Engineer: The target is a lipocalin/cytosolic fatty-acid binding domain-containing protein from Leotiomyceta: MRPFSVVSLLVATTAAKKAIPSLWDSQCFYPQGDPGFELDSYLGRWYQVAGTIAPFTADCKCIFAEYELNDNGTVQVNNTCQAGNKPVSILGTATPADPEYGPAGVFRVQFPRGGPPDCPGPNYIVQDYSVEFALVQSNNFTTLFILSRQQHPEEKLIDVLRDSAVTIRGLSTVL

The starting nanobody is: QVQLVESGGGLVQPGRSLRLSCAASGYTSNFLLMAWYRQAPGKQRELVASIGLGGRTLYADSVKGRFTISRDNGKNTVYLQMNSLKPEDTAVYYCNVFIKDYWGQGTQVTVSS

Where do they meet?

Analyst: All structures and outcomes here are model predictions, not measurements. Numbering is sequential along each chain, with no antibody scheme. The binder's CDR2 lies along a target helix running through K156, V160, S164 and I168. CDR3 meets target strands carrying D128, Y129 and F133, and CDR1 reaches both regions.

Engineer: What do the binder mutations L32E and I99V do?

Analyst: L32 in CDR1 rests against target S164 and I168, its backbone hydrogen-bonding to S164. I99 in CDR3 covers target D128 to S130 and F133 to L135. The modelled interaction gets much weaker, with no reliable pose. A charge near hydrophobic residues or lost packing could be responsible.

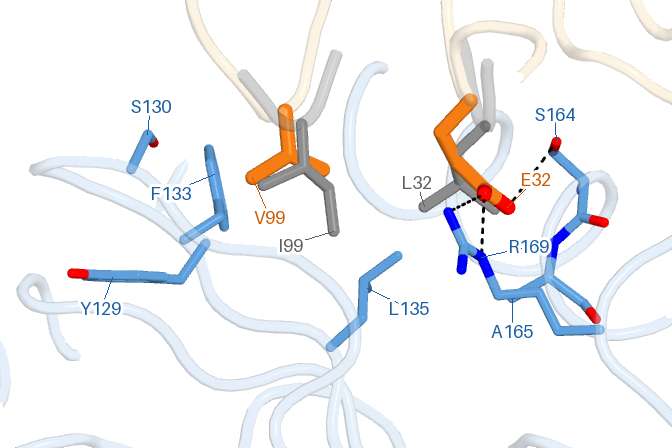
L32E and I99V near target Y129, F133 and S164, with old side chains gray, new ones orange and target residues blue. These views use one predicted model apiece and draw its polar contacts as dashes; the text counts only contacts that most of the models share.

Engineer: How about G52F with L58E, in CDR2?

Analyst: G52 grazes target V160 and S164, while L58 lies against K156 and L157. The pair is expected to hurt. The binder's placement is uncertain, though phenylalanine may crowd the helix.

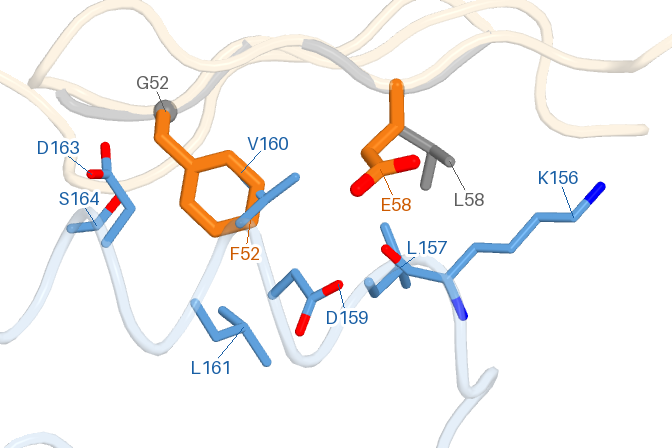
G52F and L58E overlaid on the parent's pose, near target K156, L157, V160 and S164.

Engineer: And G54L with L58W?

Analyst: G54 in CDR2 skims target D163, S164 and T167, and L58 meets K156 and L157. The modelled interaction weakens, leaving no dependable pose. Both mutations add bulk, and either might fit poorly.

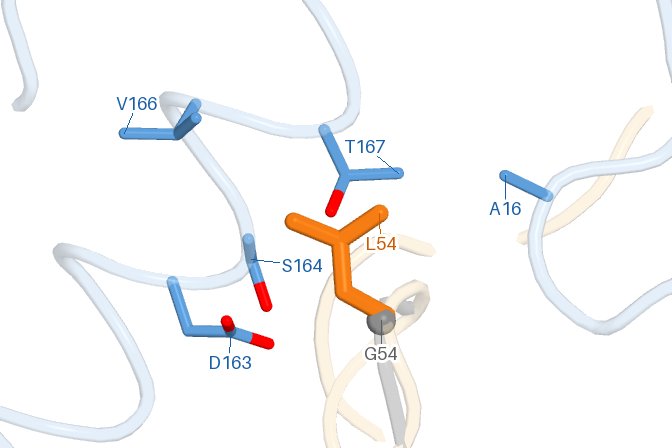
G54L overlaid on the parent's pose, beside target D163, S164 and T167.

Engineer: What about N30A alone?

Analyst: N30 in CDR1 touches target K18 and hydrogen-bonds to its backbone. The prediction is about the same, so the starting design remains the parent. Alanine makes no lasting contact, suggesting that bond is dispensable.

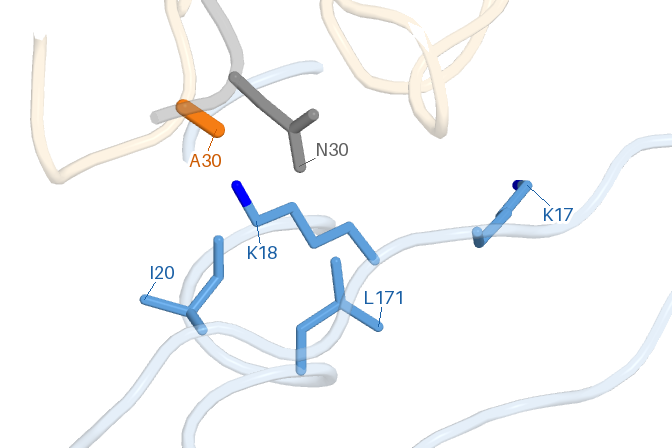
N30A near target K17, K18 and I20.

Engineer: What happens with R56W and T57V?

Analyst: In CDR2, R56 lies across target D159, V160 and D163, and T57 brushes V160. This combination is expected to hurt. No pose is trustworthy, so a poor fit of tryptophan among the aspartates is only a guess.

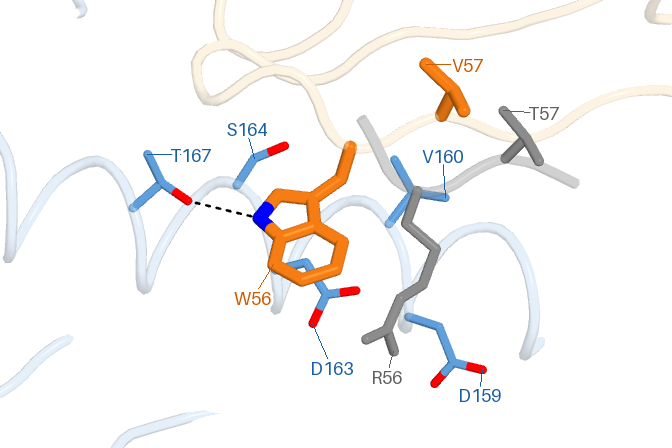
R56W and T57V beside target D159, V160 and D163.

Engineer: And Y27H with R56P?

Analyst: Y27 in CDR1 hydrogen-bonds to target D128, and R56 leans on the helix. The candidate has a weaker modelled interaction and no settled placement. Proline may distort CDR2, or histidine may miss D128.

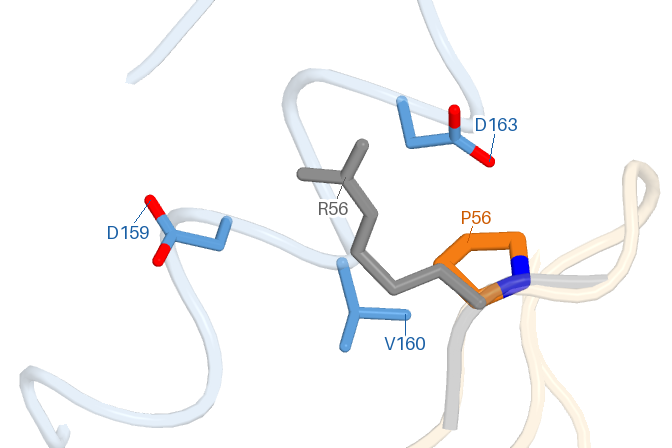
R56P overlaid on the parent's pose, near target D159, V160 and D163.

Engineer: Suppose L32I, R56N, I99S and D101N come together?

Analyst: L32 and R56 contact the target helix and I99 the strands, while D101 in CDR3 has no steady partner. The set is expected to hurt. Without a reliable pose, contacts cannot explain why.

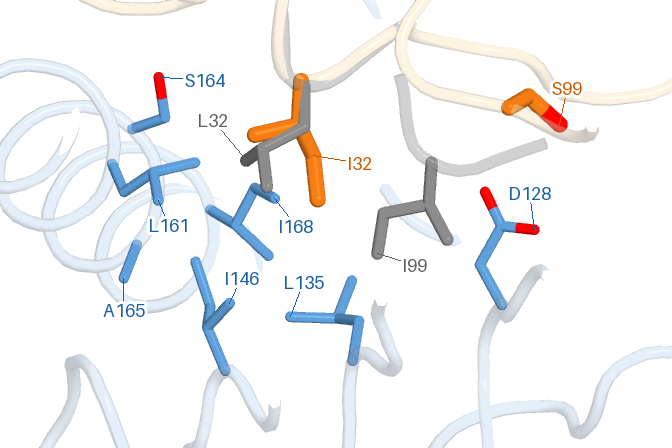
L32I and I99S overlaid on the parent's pose, near target D128, L135, S164 and I168.

Engineer: What does L53H do?

Analyst: L53 in CDR2 sits against target S164, T167 and I168, with a hydrogen bond from its backbone to S164. The modelled interaction hardly changes, and the parent stays. Histidine keeps all but the T167 contact, so leucine seems replaceable here.

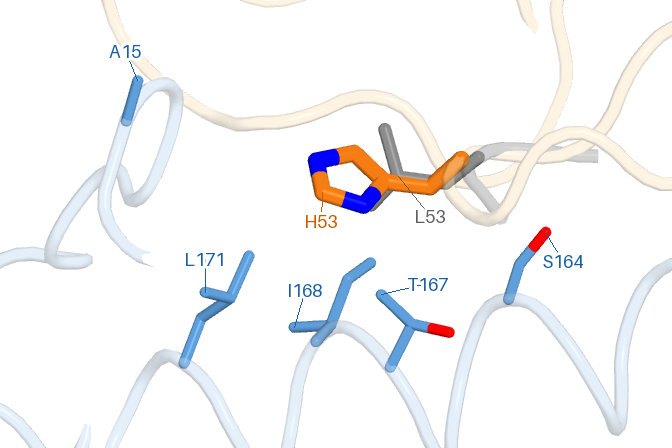
L53H beside target S164, T167 and I168.

Engineer: How about G54T with D101T?

Analyst: G54 lightly touches the helix around target D163, and D101 has no stable contact. The modelled interaction gets weaker and the pose is unclear. As with leucine earlier, position 54 may lack room, although neither candidate isolates it.

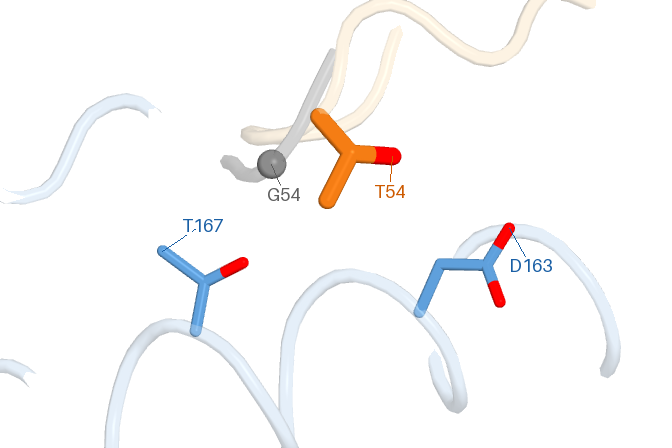
G54T near target D163 and T167.

Engineer: And N30S with L33M, in CDR1?

Analyst: N30 holds target K18, and L33 touches V160. The modelled interaction gets stronger, making this candidate the parent. S30 only grazes K18, while M33 reaches both L157 and V160. Flexible methionine plausibly covers this hydrophobic face better, though serine may contribute.

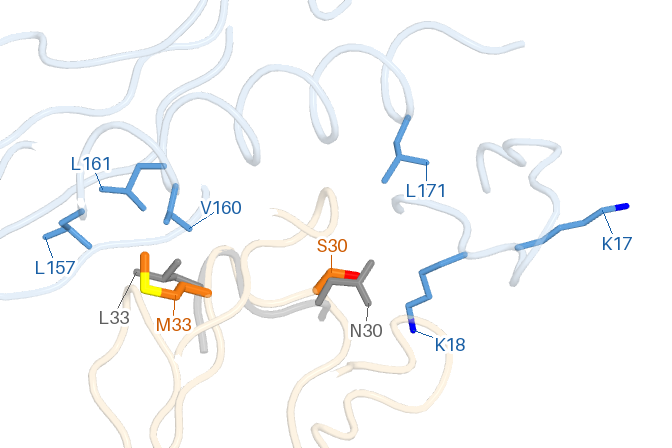
N30S and L33M with target K18, L157, V160 and L161.

Engineer: What comes of F98S and I99E, in CDR3?

Analyst: F98 nestles against target F133 and L161. In this parent, I99 contacts Y129, S130, F133 and A134, its backbone bonding to S130. The pair is expected to help and is carried forward.

The pose shifts. S98 hydrogen-bonds to target D128 and, through its backbone, to S130, while E99 rests on F133. Binder Y27 gains target P35, and the backbones of binder L32 and G54 bond to target D128 and D163 respectively, though L32 leaves I168. The new hydrogen bonds may outweigh the lost hydrophobic packing.

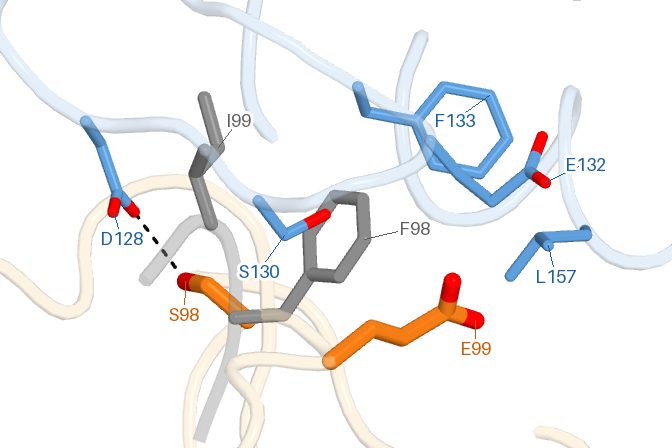
F98S and I99E near target D128, S130 and F133, with the old binder overlaid on the new pose.

Engineer: What about T28K?

Analyst: T28 in CDR1 has no consistent target contact. Lysine strengthens the modelled interaction and joins the parent. It only brushes target Q32, D34 and Q127, so attraction to this acidic neighbourhood is a likelier reason than packing.

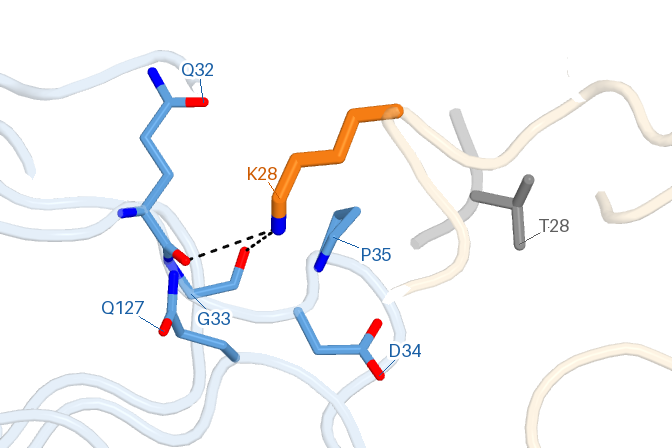
T28K near target Q32, D34 and Q127, with the old binder overlaid on the new pose.

Engineer: And S30N with L32A?

Analyst: S30 now skims target D128. L32 presses against D128, F133, L135 and L161, its backbone bonding to D128 and S164. These mutations are expected to help, and both are kept.

The restored N30 meets target I20. A32 retains both backbone bonds and the D128 contact, and binder K28 settles against target D34, although binder G54 loses its bond to D163. A smaller residue at 32 may let CDR1 seat better, but its effect is not isolated.

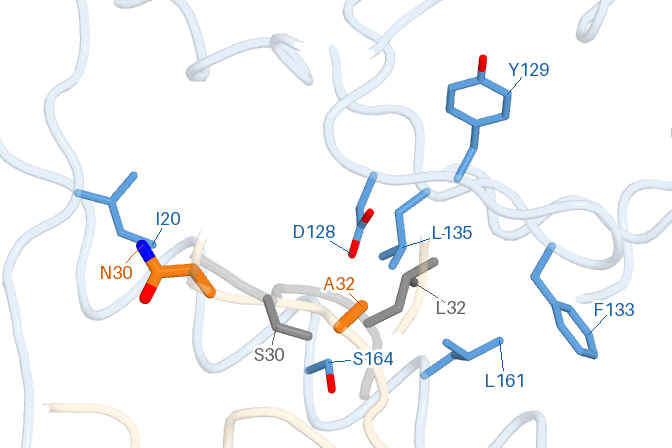
S30N and L32A among target I20, D128, F133 and S164.

Engineer: How do G54D and L58K fare?

Analyst: G54 sits lightly by target D163, S164 and T167, and L58 still meets K156 and L157. The modelled interaction becomes far weaker, with no credible pose, so the parent stays. Repulsion is plausible at both sites: aspartate near D163 and lysine near K156.

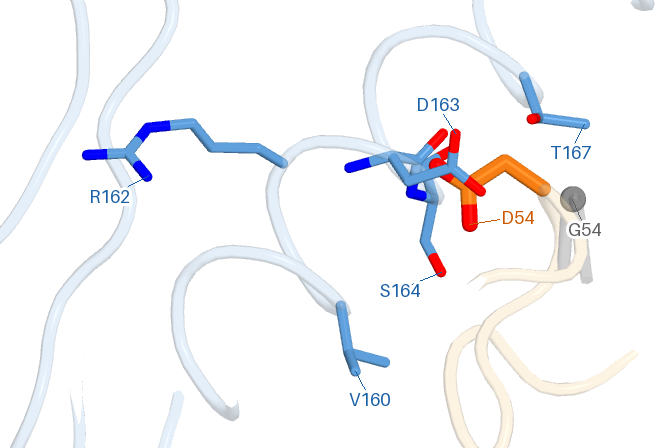
G54D overlaid on the parent's pose, near target D163, S164 and T167.

Engineer: What about G55S, R56T and L58Y in CDR2, with S98M in CDR3?

Analyst: G55 grazes target D163. R56 spans D159, V160 and D163, its backbone bonding to D163. L58 touches K156 and L157, and S98 hydrogen-bonds to D128. Together the mutations give a stronger modelled interaction, and all are kept.

S55 still only grazes D163, while T56 hydrogen-bonds to it and retains V160. Y58 extends its contacts to target E154. M98 trades the hydrogen bond for packing against D128, Y129, F133, A134 and L161. Binder L47 also gains target L157, and binder E99 and K100 bond to the backbones of target Y129 and G36 respectively. Refilling the hydrophobic patch at 98 may matter, but no single mutation can take the credit.

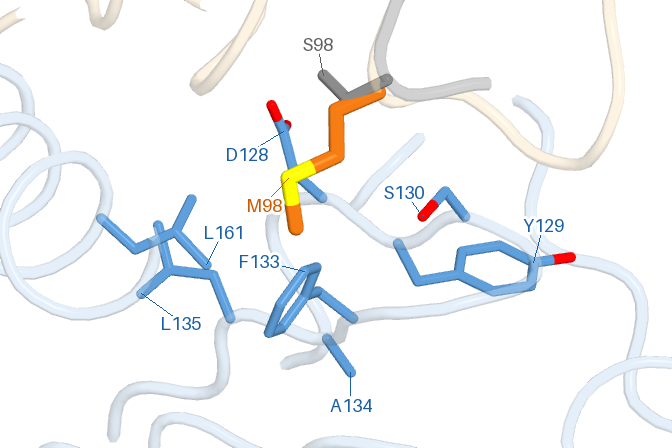
S98M among target D128, Y129, F133, A134 and L161.

Engineer: Which design is best overall?

Analyst: That last candidate, whose modelled interaction is far stronger than the start's, with a confidently predicted interface. It carries T28K, L32A, L33M, G55S, R56T, L58Y, F98M and I99E: QVQLVESGGGLVQPGRSLRLSCAASGYKSNFAMMAWYRQAPGKQRELVASIGLGSTTYYADSVKGRFTISRDNGKNTVYLQMNSLKPEDTAVYYCNVMEKDYWGQGTQVTVSS

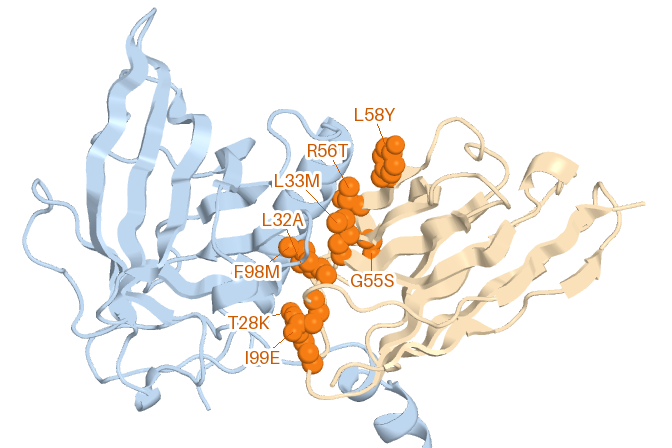
The final complex, with the target pale blue, the binder pale orange and side chains that differ from the start as orange spheres.

Engineer: So what does this target want from a binder?

Analyst: The predictions favor flexible hydrophobic side chains at the centre: binder M33 on target L157, V160 and L161, and M98 against Y129, F133 and L161. Along the helix, they favor a small polar T56 at target D163 and Y58 over K156 and L157. Binder positions 32 and 53 supply backbone hydrogen bonds, with alanine suiting 32 and either leucine or histidine fitting 53. Position 99 also bonds through its backbone and need not be hydrophobic.

Positive charge appears to suit the acidic edge, where binder K28 ends up in salt bridges with target D34 and D128, and K100 with E38. Only T28K shows a predicted gain on its own.

The predictions also favor keeping glycine at 52 and 54, and avoiding glutamate at 32, tryptophan or proline at 56, and charge or tryptophan at 58. Those cautions are tentative, since each comes from combined mutations.